# A helical minibinder against a TIR-like protein

A tryptophan sat at the centre of the site, between a hydrophobic helical surface and a charged N-terminal stretch. The target was toll/interleukin-1 receptor-like protein isoform X2 from Anacardiaceae, possibly a single domain of it, and the binder was a 78-residue minibinder. All structures and outcomes here were computed predictions, untested by experiment.

Target sequence: MASSSSSTTVEVKKHDVFLSFCGVDTRYTFANTLFGILQSRGIDVFIDNELKRGEHISSSLMKEISDSMISVIIFSKGYASSRWCLEELRKILECRNTEKQVVLPVFYHINPSDVRHQTGYFGEEFKKLLGSLDMGKLEGVQRTKKELQWKNALREAADISGRSTEEDPFDYSLANKVVQDIWLTLNNMIPTNIYGDLVGVASTIPHVIDLLSTQSGKVHVIGIWGMPGIDV

Starting binder: MKKKILKKLEKFLLNLLKNGDKMSEEKRKEYLKAAIAVAEEAKDEVLEMREKGEVPPEQVEYGNFASLFERFFKALLN

Modelled complex:
């Protein structure tokens, strides 16, 4: 049971989902699979065009993050080797803390503990990135501040309840579980007290949400229109 | 006027659930695309209001229901 009587009027967002991921690791594997399933469920997903990436995240990308209902973070072995990914992560957690954006981490072939503590292979890639900043443009206090910001963001994100390949090592199965979490989250944000006034029978929308939440949901919706409890 | 748009989308959804198997696949997809466009335009209208200033609570709810209907119709199209 979850009481939704205190449901907040959620600000209208341009995107349902912002997807943060390491392109080298997952662009053509898990991220692509997840994107395809999300689209098949009618979920509007923003994916950054990596071909135009510079060293710094643009203000327009920051707006896309802020203008999303949910941010999904695919943590993979190389995620922390990308300054771009870490800046996305920092902005996502800012939105979580200031705008109540929902954040869903996915630990893809990586231990959440390694993200939390920057250990293992993940930690080694992060240390390499930090070392490159010493050779780059950040010095002293500014470098220490940036490093602390990223470490805090990784720790915070690793403490958020999410999905992992440890629980489900198969890409399609894992992606479907993530999509189900997203689908239910998005559709449960709508205030229940106005369903009956605007969309007819108050129980119909939640039932449709449940039916459409599986691979066979489309078949069930079409094929059960004459059954008790669905008949209008 | 905006309640009329939401009620029209609701009536189409209910009709599709009741009579969708009696439509040709091509006609069903045509109507779904039209409903998606209506829902999408409604959502965009509220987003434009947001860019110009504060959005009254009733307009926020309108936009959120439009987004919900858009998502349902897109799911049924795919």

In the starting model, binder helix 3 laid R71 and F72 against that tryptophan, W183, with F65 and L68 on the neighbouring surface. Helix 2 followed target residues V12 to K14, and helix 1 reached target L198 to G200 and W225.

## Along helix 3

The F65I/L68I candidate was predicted to bind less tightly than the starting design, which remained the incumbent. Binder F65 had touched target I190, I194, Y195 and L198, whereas I65 kept only Y195. Position 68 traded target N187 and I190 for I205. The β-branched isoleucines probably covered this patch poorly, though neither swap was tested alone.

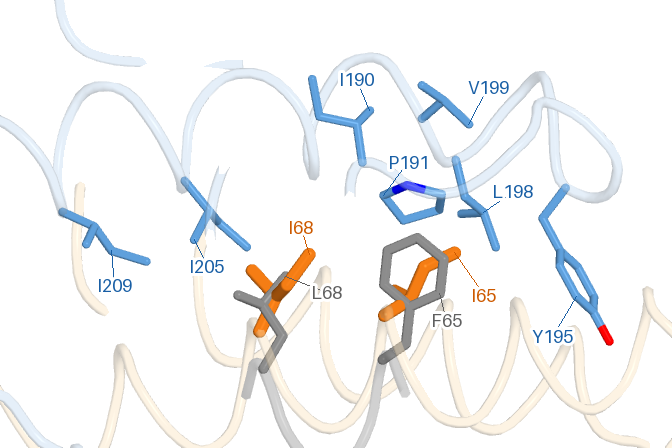
F65I/L68I near target I190, Y195, L198 and I205, with old side chains in gray, new ones in orange and target residues in blue. Throughout, dashed lines are the polar contacts of just the one model drawn; the text goes by what most predictions agree on, which may be fewer bonds.

The predicted affinity of V60K came out ahead of the incumbent's. The valine had only grazed target V10, E11 and V12. Lysine lay against T9 and E11 and formed a salt bridge with E11, so its length and charge seemed to put an underused position to work. V60K was carried forward.

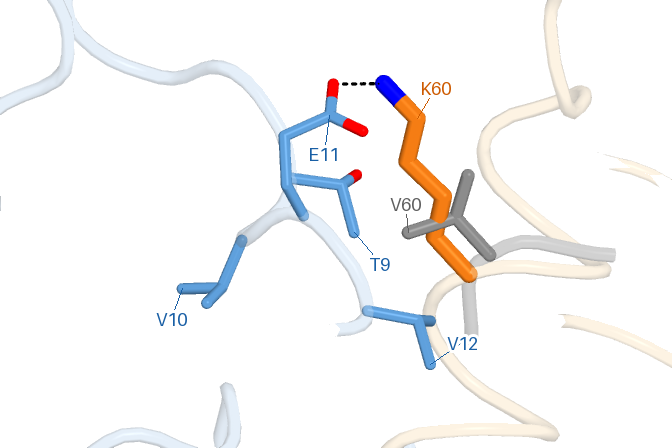
V60K beside target T9, V10, E11 and V12.

With A75F, the modelled interface bound far worse. Binder A75 had nestled against target R41 and W183, its backbone hydrogen-bonded to K218. The candidate could not be placed reliably on the target, suggesting that a space suited to a methyl group had no room for a ring.

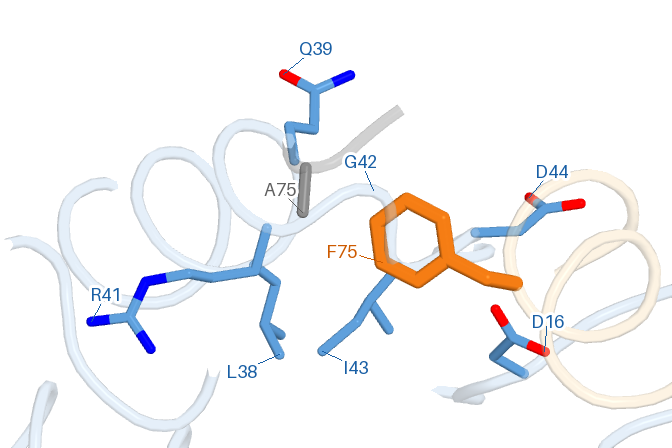
A75F overlaid on the earlier pose, near target Q39, R41, G42 and I43.

The swaps E58K/L76M brought a steep decline in predicted binding. Binder E58 had made no lasting target contact, while L76 had rested on target V221. No dependable binding mode emerged, so the effect of the charge reversal could not be separated from that of the more flexible methionine.

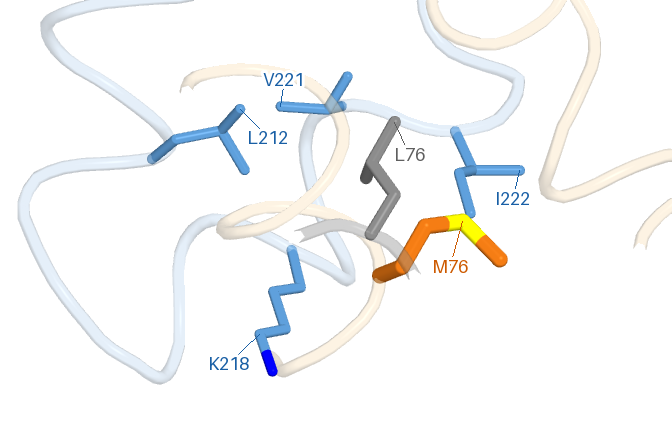
L76M overlaid on the earlier pose, near target L212, K218 and V221.

## Around the target's N-terminal stretch

Under K43E, the computed strength of binding shrank sharply. Binder K43 had donated a hydrogen bond to the backbone of target K14, and the candidate's position on the target became uncertain. Glutamate could not donate that bond and may have been repelled by target D16, despite the lysines nearby.

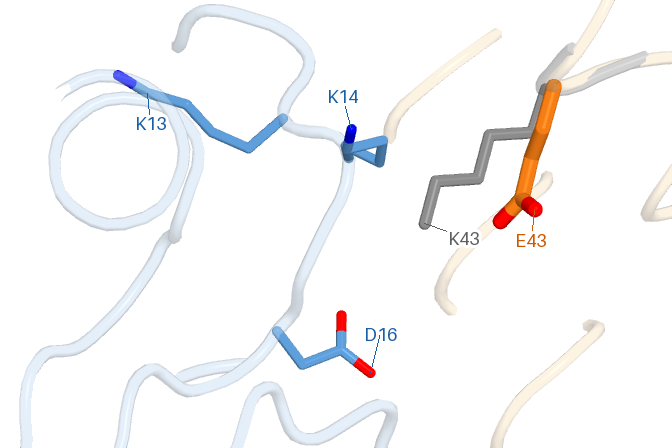
K43E overlaid on the earlier pose, beside target K13, K14 and D16.

What E61Q/N64L did to predicted binding was weaken it. Binder N64 had hydrogen-bonded to the backbone of target V10 and touched I190; leucine instead lay against V10 and V12. Position 61 moved from target I194 to P191 as the binder shifted, and helix 1 lost hydrogen bonds to the target backbone at D197 and G200. The new packing apparently failed to compensate.

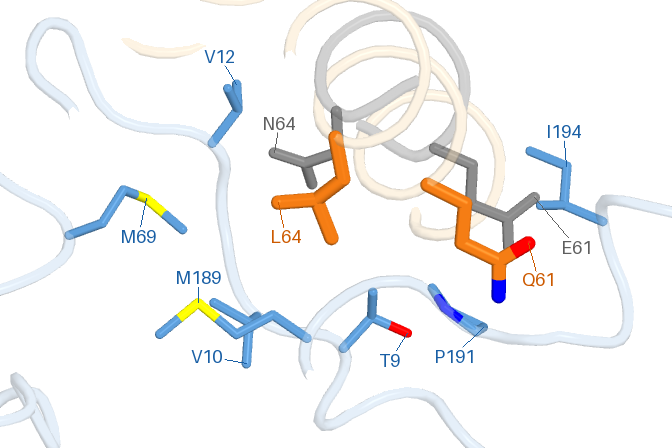
E61Q/N64L among target V10, V12, P191 and I194.

E61Q alone was expected to bind about as well as the incumbent, and was not kept. Glutamine stayed on target I194, as glutamate had, although the binder shifted again. The charge therefore looked dispensable, and the previous decline seemed to require N64L, by itself or in combination.

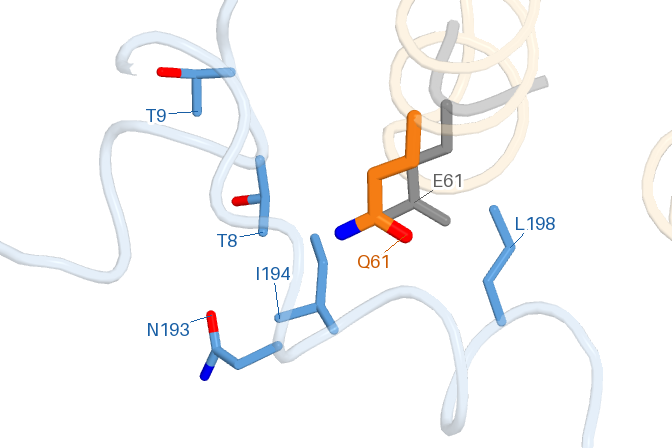
E61Q near target T9, N193 and I194.

## Helix 1 and the hydrophobic surface

The computed affinity of L17F/L47M fell far behind the incumbent's. Binder M47 retained the leucine's contacts with target V12, K13 and K14. L17 had touched target V221 and I224 and made backbone-to-backbone hydrogen bonds with G223, I224 and W225; F17 touched I224 and I230 without those bonds. The ring may have displaced the backbone, but its role was not isolated.

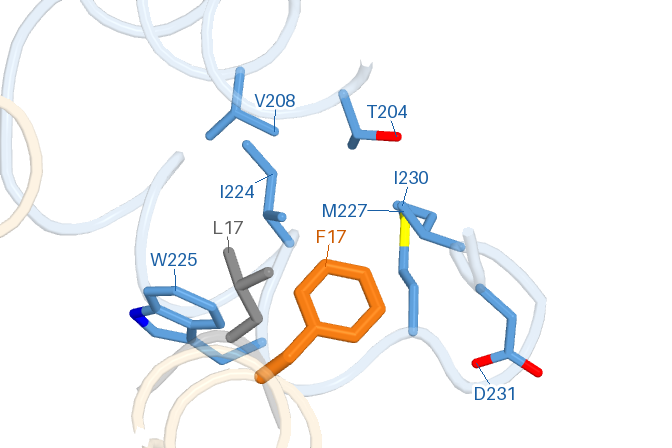
L17F near target V208, I224, W225 and I230.

With L68Q/F72I, the modelled interface bound much as before, and the incumbent stayed. Binder Q68 kept target I190 and turned a packing contact with N187 into a hydrogen bond, while binder R71 lost its own bond to N187. I72 held target W183 and L212 but gave up the ring's contacts with I205, V208 and I209. New helix 1 contacts with target V208, W225 and G226 may have offset the losses.

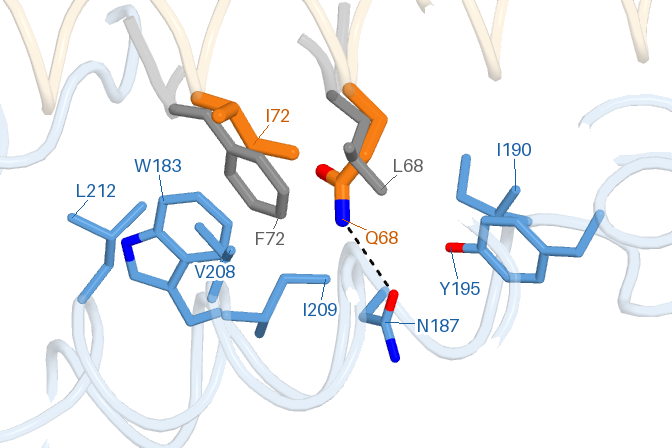
L68Q/F72I facing target W183, N187, I190 and L212.

The swaps L16I/N64L produced no clear change in predicted binding and were not retained. Either side chain at binder position 16 merely brushed target I222. L64 lost the hydrogen bond to target V10 but lay against V10, V12 and I190, plausibly an even trade of polar bonding for hydrophobic burial.

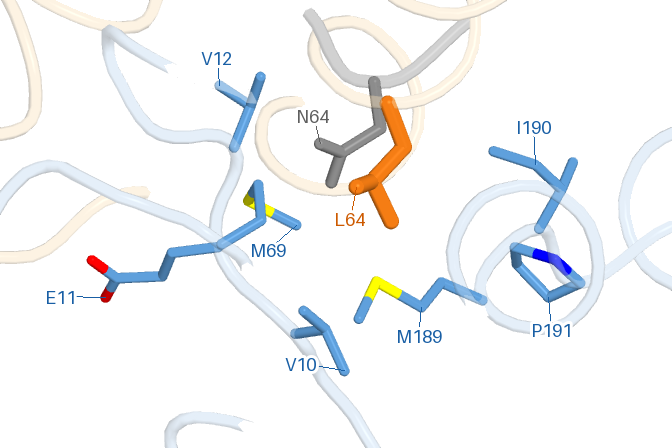
N64L among target V10, V12, M69 and I190.

## The charged rim

Under K18E, the predicted strength of binding dropped. Binder K18 had lain on target W225, whereas glutamate only skimmed G226. Lysine's long, positively charged side chain probably suited the indole ring better than a shorter acid did.

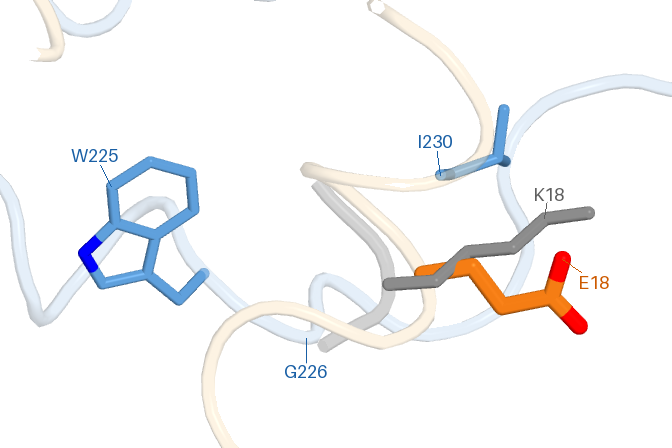
K18E beside target W225, G226 and I230.

E51Q weakened binding in the model. Binder E51 had formed a salt bridge with target K63, and glutamine found no stable partner on the target. With the size nearly unchanged, the missing charge was the likely cause.

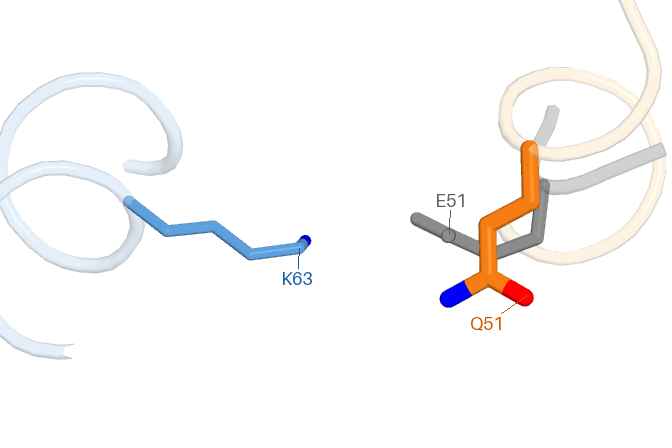
E51Q opposite target K63.

## The target's I190 to V201 segment and its surroundings

The E61N/F65L candidate was predicted to bind more tightly than the incumbent. Binder position 61 stayed on target I194. L65 kept target Y195 and L198, released I190 and I194, and reached V199, while binder L6 gained target L198 and binder E10 gained V199. Leucine may have fitted this segment better than the ring, though neither swap could be credited alone. Both joined V60K in the new incumbent.

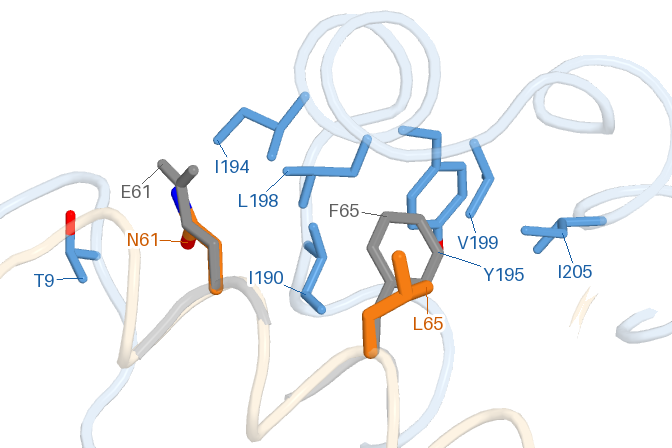
E61N/F65L against target I194, Y195, L198 and V199.

The predicted affinity of D21P came out behind that incumbent's. Binder D21 had scarcely reached target I222. Proline gained contact with W225, but helix 1 contacts rearranged, with binder L6 leaving target L198. Lacking a backbone NH, proline may have distorted the helix.

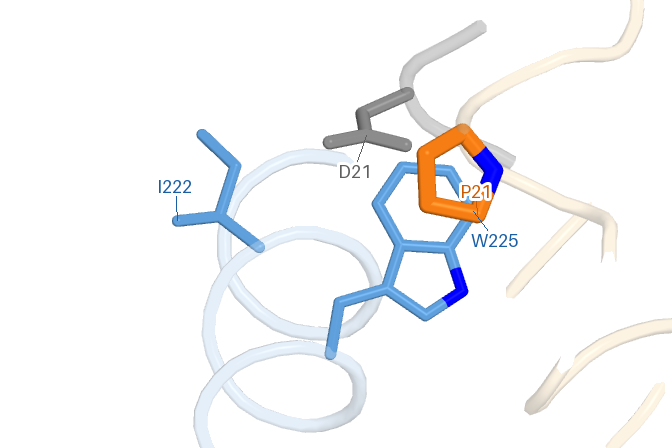
D21P near target I222 and W225.

With E10H/N64L, the modelled interface bound worse. Binder E10 had hydrogen-bonded to the backbone of target G200 and V201; histidine still touched both but bonded to T204 instead. L64 kept packing on target V10 and V12 but lost I190 and the V10 hydrogen bond. Each swap thus removed bonding to the target's backbone, a plausible cost that could not be apportioned.

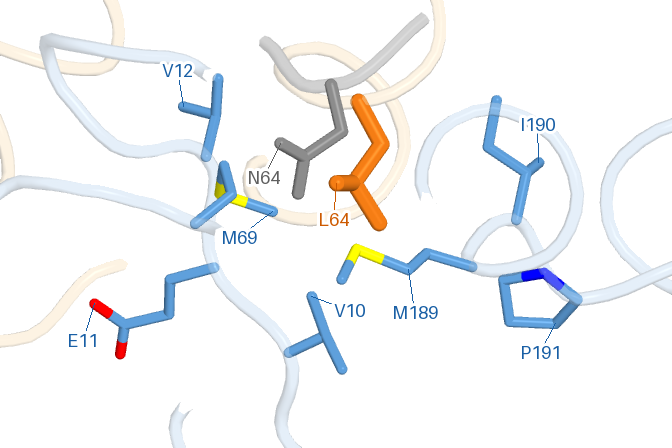
N64L near target V10, V12 and I190.

## Beside target N187

The single swap L68Q led to a decline in predicted binding. In this incumbent, binder L68 touched target N187, Y195 and I205. Glutamine hydrogen-bonded to N187 and touched I190, but left Y195 and I205 as the binder shifted. Lost hydrophobic packing probably outweighed the new bond. The earlier neutral result had included F72I and came from a design whose leucine lacked those Y195 and I205 contacts.

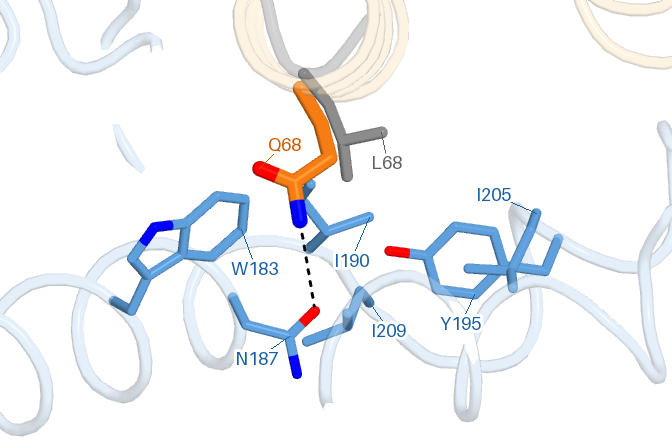
L68Q among target N187, I190, Y195 and I205.

Under N61E/L68K, the computed strength of binding shrank greatly. Binder position 61 still touched target I194. K68 abandoned the leucine's partners, touching target I209, hydrogen-bonding to the I190 backbone and forming a salt bridge with D210. The binder moved, and its E10 lost hold of target G200. Accommodating a charge in this hydrophobic area may have forced the move, although N61E could also have contributed.

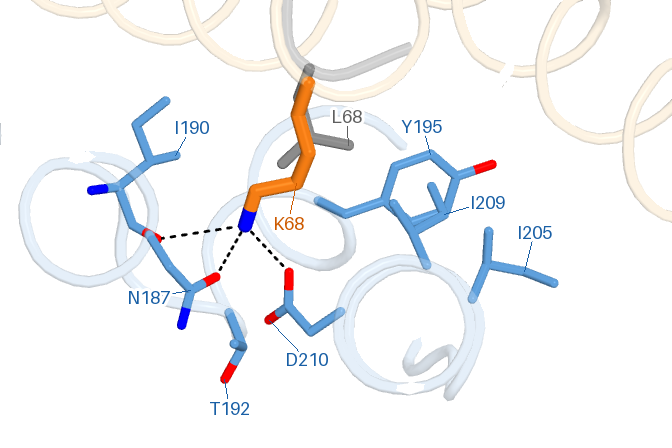
L68K among target I190, Y195, I209 and D210.

## The whole interface

The best design was V60K/E61N/F65L, predicted to bind far better than the start, with a confidently modelled interface.

Final binder: MKKKILKKLEKFLLNLLKNGDKMSEEKRKEYLKAAIAVAEEAKDEVLEMREKGEVPPEQKNYGNLASLFERFFKALLN

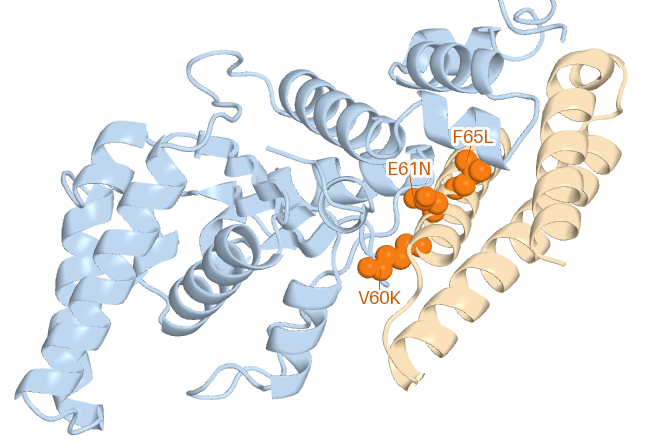
The final complex, with the target in pale blue, the binder in pale orange and the V60K/E61N/F65L side chains as orange spheres.

The predictions favored a hydrophobic face on binder helix 3: L65 on target Y195, L198 and V199, L68 on Y195 and I205, F72 between W183 and L212, and a small A75 against R41 and W183. Isoleucine at 72 was tolerated in the one pairing tried. Position 61 lay on target I194 and did not appear to need a charge. On helix 1, the preferred residues were L17 and K18, both against target W225.

Around that core, the models favored complementary charges, pairing binder K60, R50 and R71 with target E11, D67 and D16 respectively, and keeping an acid at binder position 51 near target K63. They also favored side chains that hydrogen-bonded to the target's backbone, namely binder E10, K43 and N64, though leucine at 64 was neutral in one combination.

The predictions argued against bulk at binder position 75, acids at 18 or 43, and proline at 21. With less certainty, they disfavored an aromatic ring at 17 and polar or charged residues at 68. The pairs F65I/L68I and E58K/L76M were also best avoided. A new hydrogen bond or salt bridge did not ensure better predicted binding when existing packing was given up to make it.